The target was a plasmid stabilization protein from Lactococcus. Its binding site spanned helices, strands and adjoining loops, with aromatic and aliphatic side chains accompanied by several lysines and small polar residues.

Target sequence: MRGTDLEYRIEYDPSVLDKISDIRDYISNVLLNPTTADKRVKNIFDDIEKIKYMPEGYPSADEKIGKRLSQKFDTRFTLIVSKKYMVFFFIDNQRIVVSHLLPTSTNYFDLFI

The starting design was a 67-residue minibinder that met this surface with two helices: SLNMKLSKEQVENAKLLYNFLKAQLEAVQSMDGGDDEDTRELIRSLKSQIAAIKEILEEAEKQAAQQ

The two are predicted to dock like this:
């Protein structure tokens, strides 16, 4: 049993960890800037950790999009790292599950149409 | 191309895309910070995508009304 049941823990969908790894690899190996790559990964994890402070205060992705992204859970979203990424997550008791991470500048047309 | 006739499923997906882009633009504009060039470019890109999908949806509505 935990000492404080009011604390949330962050869990990451494997696809999100793969995306973060791809981000790191691109900056380090393609842009040849391993220091920036490490810093970017740290900033991603640090900003995601901030969701713990008031996770239920973030807007509903399902409501804004008009479709449920999960059959079971209510999906919420926020922007992180100076608005560079959009993060989707849901809350399951004391567990915050980060389900998607997408770049904000992505051309979404081909993904939807 | 914009002259393609969209299926019913594609029209519904285009509506979801429109809503998603609007939500992202709202979030970008409401968050602290960001009167820098990167944020302005992001806003321009989102507005351009929203305008394009809106034209697609308007054309689809006209075609449906002609059935």
């Amino acid at each position: 049993m935990r000492g404080t049941d009011l604390e949330y823990r962050i869990e990451y969908d494997p696809s999100v960890l793969d995306k973060i790894s791809d981000i790191r690899d691109y900056i380090s190996n393609v842009l040849l800037n391993p220091t920036t790559a490490d810093k970017r990964v740290k900033n991603i994890f640090d900003d995601i950790e901030k969701i713990k402070y008031m996770p239920e205060g973030y807007p509903s992705a399902d409501e804004k999009i008009g479709k449920r992204l999960s059959q079971k859970f209510d999906t919420r979203f926020t922007l992180i790292v100076s608005k560079k990424y959009m993060v989707f997550f849901f809350i399951d008791n004391q567990r915050i599950v980060v389900s998607h991470l997408l770049p904000t500048s992505t051309n979404y047309f081909d993904l939807f149409i | 191309s914009l002259n393609m006739k969209l299926s019913k499923e594609q029209v519904e997906n285009a509506k979801l895309l429109y809503n998603f882009l609007k939500a992202q633009l709202e979030a970008v504009q409401s968050m602290d910070g960001g009167d820098d060039e990167d944020t302005r470019e992001l806003i321009r890109s989102l507005k351009s995508q929203i305008a394009a999908i809106k034209e697609i949806l308007e054309e689809a509505e006209k075609q449906a009304a002609q059935q």

All structures and effects on binding described here were predicted, not measured, and may be mistaken.

At the start, binder helix 1 laid L17, F20 and L21 against target Y108 and nearby hydrophobic residues, while binder E26 paired with target K64. Binder V28 and M31, where that helix gave way to a loop, met target L79 and K83. Helix 2 placed L42 on target T104, and I53 and I56 on target F109. Each round altered the best design so far, the incumbent, and changes always refer to binder residues.

The first round tried L21E in helix 1, and predicted binding was reduced. The leucine had rested against target Y108, whereas the glutamate variant could not be placed reliably on the target. A carboxylate is costly to remove from water, which probably made it a poor partner for that aromatic ring.

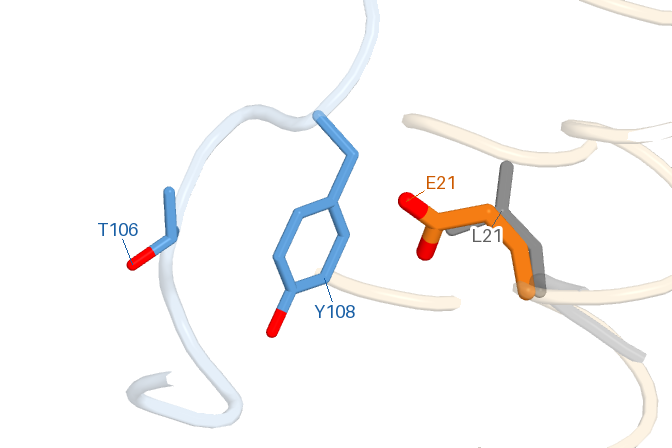
L21E is shown near target T106 and Y108, with the old side chain in gray, the new one in orange and target residues in blue. Only one of the repeated predictions is pictured each time, with dashes for its possible hydrogen bonds; the discussion ignores those that don't recur across predictions.

Round 2 made A52K in helix 2, which improved predicted binding and gave a new incumbent. The alanine had made no consistent contact, and the lysine only grazed target F109. So marginal a contact did not explain the gain.

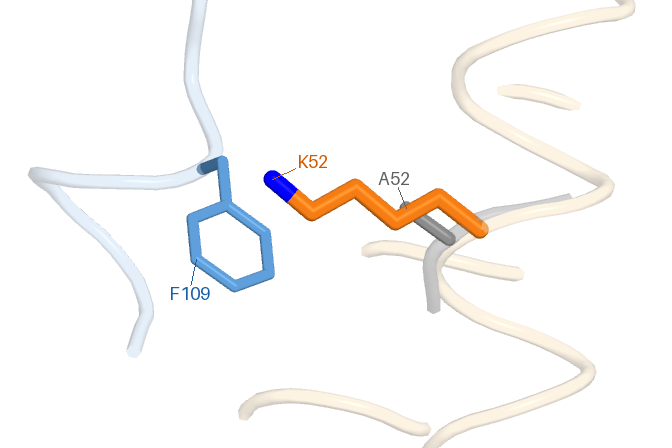
A52K is shown beside target F109.

With L42F in round 3, predicted binding was greatly reduced. Binder L42 had sat against target T104, and with phenylalanine there was no dependable bound arrangement. A larger, rigid ring may have fitted poorly against this target loop.

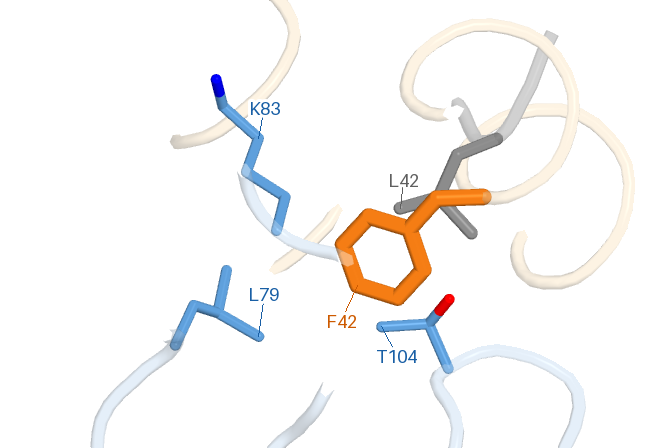
L42F is shown with target L79, K83 and T104.

Round 4 combined N19V and V28Q in helix 1, and the pair reduced predicted binding. Binder N19 had lain against target I65 and hydrogen bonded to its backbone, while binder V28 had contacted target L79 and bonded through its own backbone to target K83. The variant's position on the target was uncertain. Valine cannot make a side-chain hydrogen bond, and glutamine puts a polar group near a leucine, so either change could have been responsible.

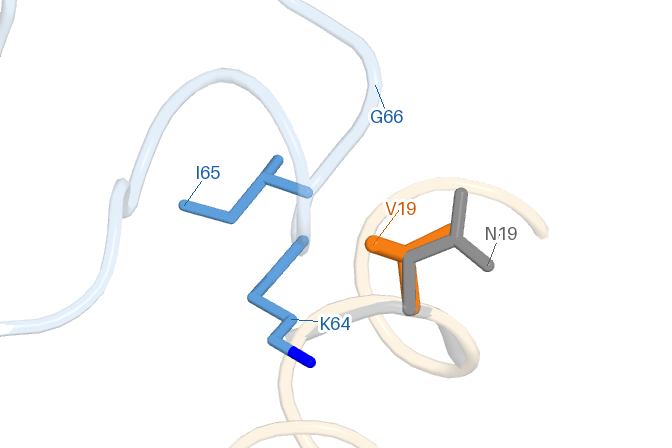
N19V is shown near target K64, I65 and G66, with the variant overlaid on the earlier design's pose.

In round 5, G34D and Q66E left predicted binding essentially unchanged, and neither was kept. In the binder's loop, the aspartate leaned on target K83, which the glycine had only brushed, and binder M31 also gained packing against that lysine. Binder position 66, at the end of helix 2, had no lasting contact before or after. The added contact brought no evident net benefit.

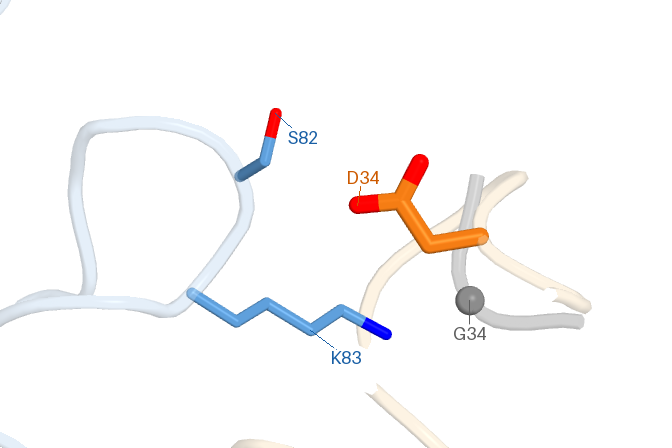
G34D is shown with target S82 and K83.

Round 6 introduced E26L in helix 1, and predicted binding was sharply reduced. The glutamate had formed a salt bridge with target K64, and no convincing complex emerged with leucine. Leucine could at best touch the lysine's aliphatic stem, so the lost charge pairing was the likely cause.

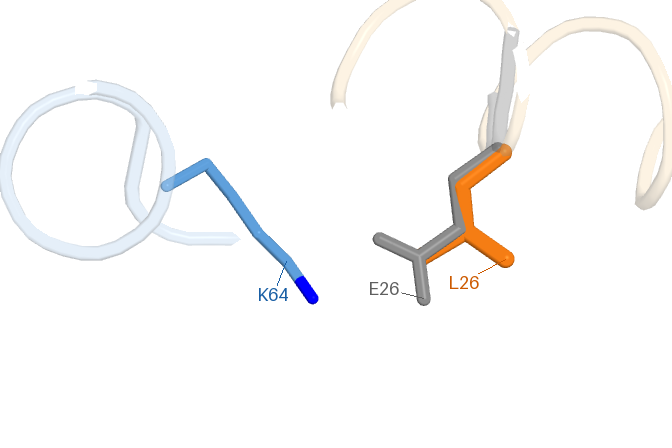
E26L is shown beside target K64, with the variant superimposed on the earlier design's pose.

N13R and I53V came together in round 7 and greatly reduced predicted binding. Binder N13 had hydrogen bonded to the backbone of target F112, and binder I53 had rested on target F109. The variant had no well-defined placement. Arginine added length and charge in helix 1 while valine trimmed a hydrophobic contact in helix 2, but this round alone could not separate their effects.

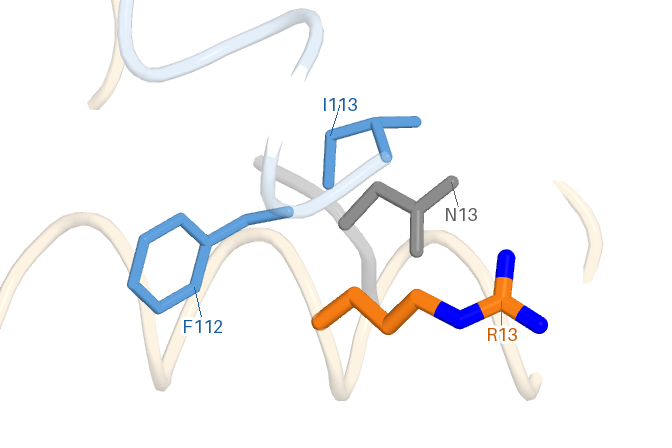
N13R is shown with target F112 and I113.

Round 8 made M31Q in the binder's loop, and predicted binding was greatly improved. Like the methionine, the glutamine lay against target L79 and bonded through its backbone to target K83, but it added hydrogen bonds to target T78 and the backbone of target L79. Its amide apparently satisfied polar groups on that strand while its similar length preserved the packing. The incumbent now carried A52K and M31Q.

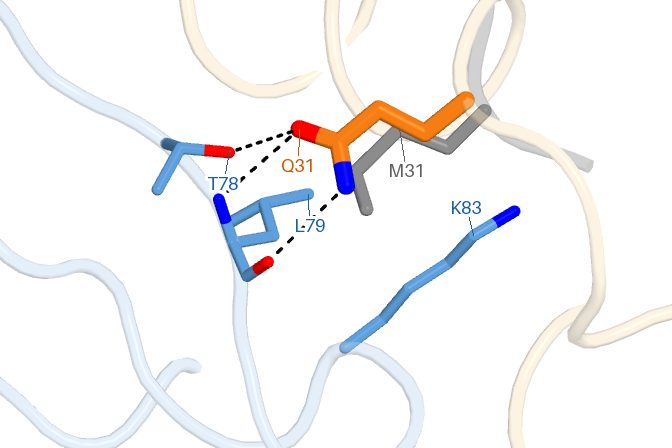
M31Q is shown with target T78, L79 and K83.

Round 9 tried I53V alone, and predicted binding was about unchanged, so the isoleucine stayed. Its packing on target F109 dwindled to a light touch with the shorter valine. That tolerance pointed to N13R as the likelier cause of the loss in round 7, although the incumbent had since acquired M31Q.

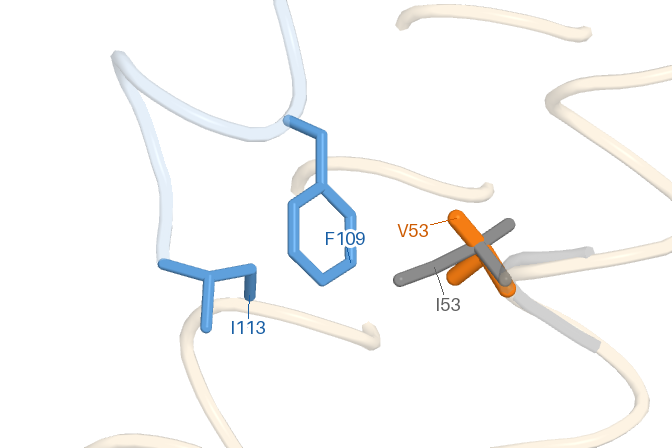
I53V is shown near target F109 and I113.

After L17A in round 10, predicted binding was reduced. This helix 1 leucine had reached target Y108, F109 and F112 together, while alanine only skimmed the tyrosine. Binder F20 also lost its contact with target F112. A methyl group was presumably too small to fill the space against this aromatic cluster.

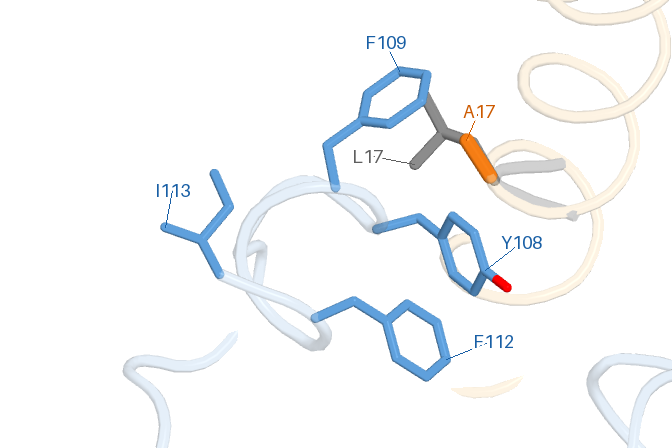
L17A is shown with target Y108, F109, F112 and I113.

Round 11 paired Q24M in helix 1 with I56V in helix 2. Predicted binding was greatly improved, and both passed into the incumbent. The methionine kept the glutamine's packing on target M86 and T104 but gave up its contact and hydrogen bond with target Y108. The valine, like the isoleucine, lay on target F109.

Elsewhere, binder A14 gained contact with target F112, and binder Q49 met target N107 and hydrogen bonded to the backbone of target Y108. Binder L17, F20 and A27 lost contact with target F109, F112 and F77, respectively. A nonpolar side chain may have suited target M86 better, or the helices may have settled more favorably, but neither change was tested alone.

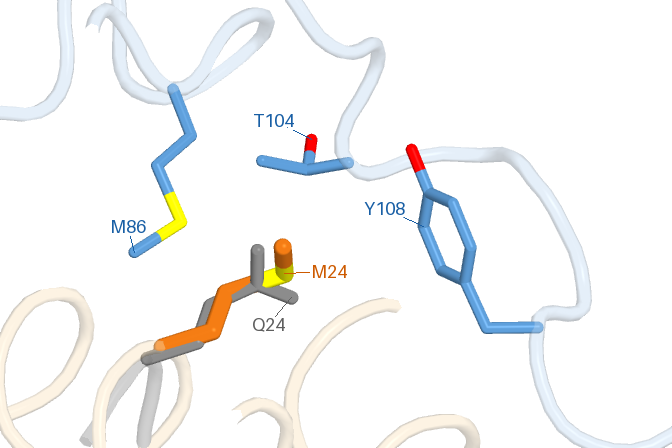
Q24M is shown with target M86, T104 and Y108.

Round 12 applied L42F to this new incumbent, and predicted binding was again greatly reduced. This time the ring could be placed, lying on target T104 as the leucine had. Binder M24 shifted from target T104 to target Y108, and binder L21 lost that tyrosine. New packing of binder V28 on target K83 and a salt bridge from binder D38 to target K84 did not compensate. The extra bulk seemed to disturb the neighboring contacts.

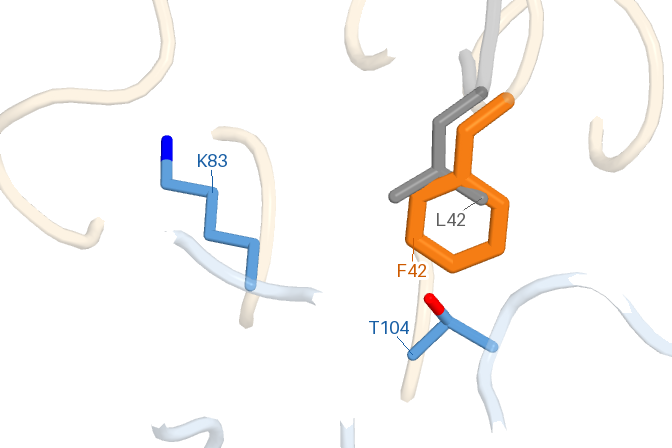
L42F is shown beside target K83 and T104.

V28T, in round 13, left predicted binding effectively unchanged and was not adopted. Threonine lost the valine's packing on target L79 but retained the backbone hydrogen bond to target K83. That bond needs no particular side chain, which may explain why a polar residue of similar shape was tolerated.

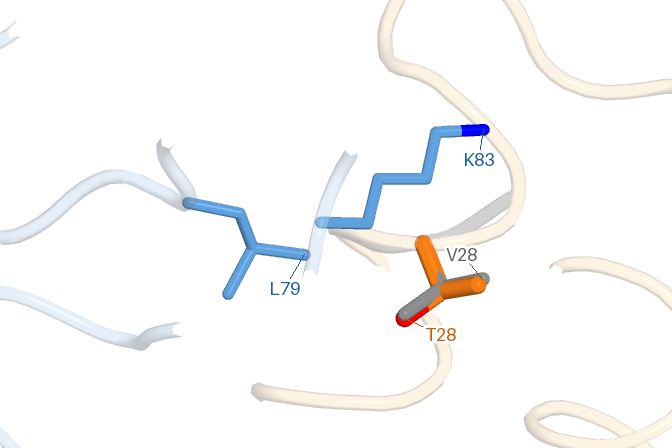
V28T is shown with target L79 and K83.

Round 14 made K52G, with predicted binding about unchanged, and the lysine remained. By now it lay against target F109, which glycine scarcely reached. The lysine's contact therefore seemed dispensable in this incumbent, and the gain in round 2 stayed unexplained.

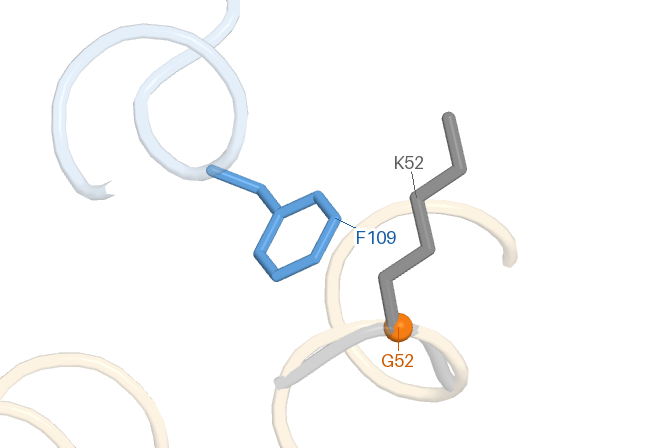
K52G is shown beside target F109.

For L2Q in round 15, predicted binding was likewise unchanged, and the incumbent stood. The leucine, in the binder's N-terminal loop, had only brushed target I113, and glutamine made no persistent contact. There was probably little to lose so far out on the rim.

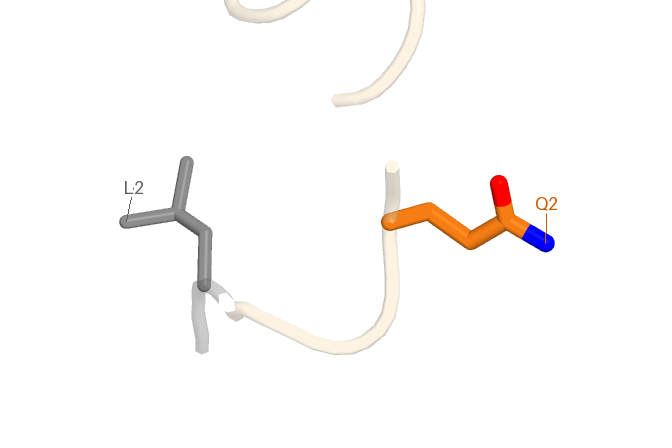
L2Q is shown with the old binder overlaid on the new pose and no target residue near enough to draw.

Round 16 tried F20L in helix 1, which left predicted binding about unchanged and was not retained. The phenylalanine had contacted target I65, M86, F88, L102 and Y108, whereas leucine kept only target M86 and L102. The contacts alone would have suggested a loss, but hydrophobic cover of those strand residues may have sufficed.

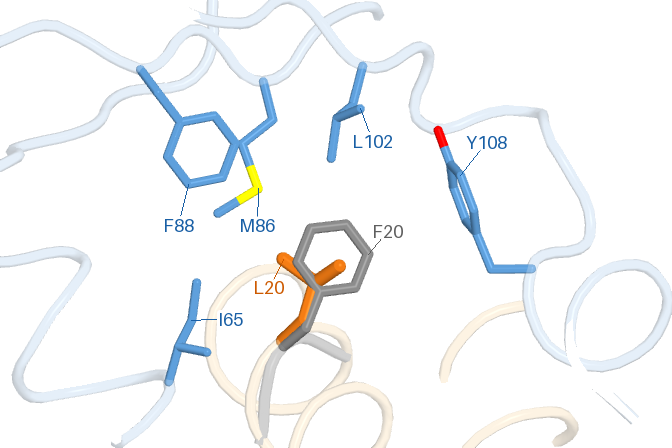
F20L is shown among target I65, M86, F88, L102 and Y108.

In round 17, N13M left predicted binding essentially unchanged, so the asparagine stayed. Its starting hydrogen bond was already absent from the incumbent, and both side chains merely grazed target F112. Asparagine itself thus appeared unnecessary at this stage.

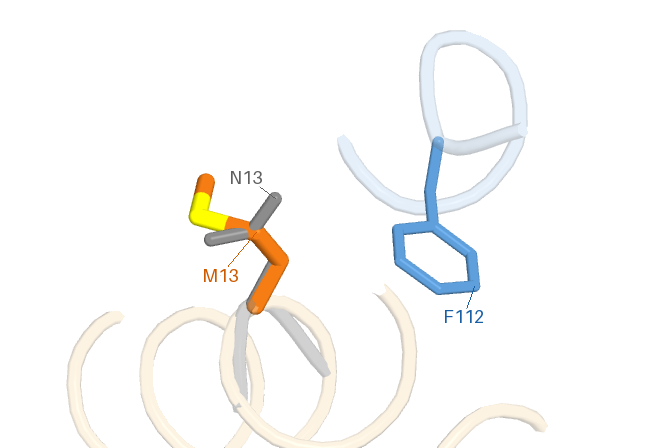
N13M is shown beside target F112.

The best design overall was the incumbent from round 11, carrying Q24M, M31Q, A52K and I56V, with predicted binding greatly improved over the start.

Its sequence: SLNMKLSKEQVENAKLLYNFLKAMLEAVQSQDGGDDEDTRELIRSLKSQIAKIKEVLEEAEKQAAQQ

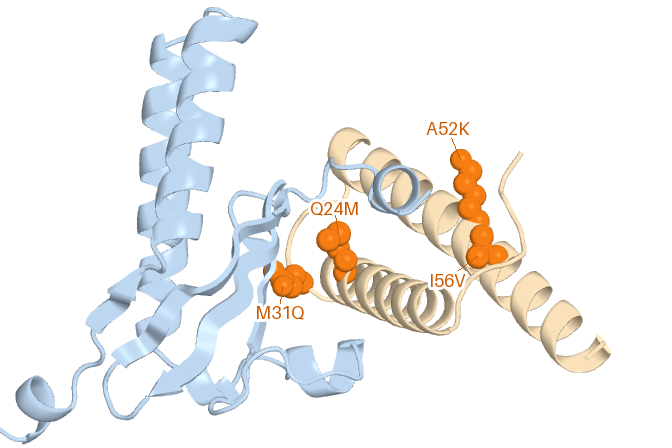
The whole final complex is shown with the target in pale blue, the binder in pale orange and side chains that differ from the start as orange spheres.

Taken together, the predictions favored a hydrophobic helical face supported by well-placed polar groups. The clearest preferences on the binder were glutamate at 26 to pair with target K64, glutamine at 31 to hydrogen bond with target T78 and L79, and leucines at 17 and 21 against the aromatic patch around target Y108. Leucine was also preferred at 42, beside target T104. Methionine at 24 and valine at 56 were favored as a pair, and lysine at 52 helped when introduced but later appeared replaceable. Binder position 20 accepted phenylalanine or leucine, 53 isoleucine or valine, and 28 valine or threonine.

The predictions disfavored a charge like glutamate at 21, shrinking 17 to alanine, removing the acid at 26 and putting phenylalanine at 42. They also went against N19V with V28Q and, less certainly, against arginine at 13.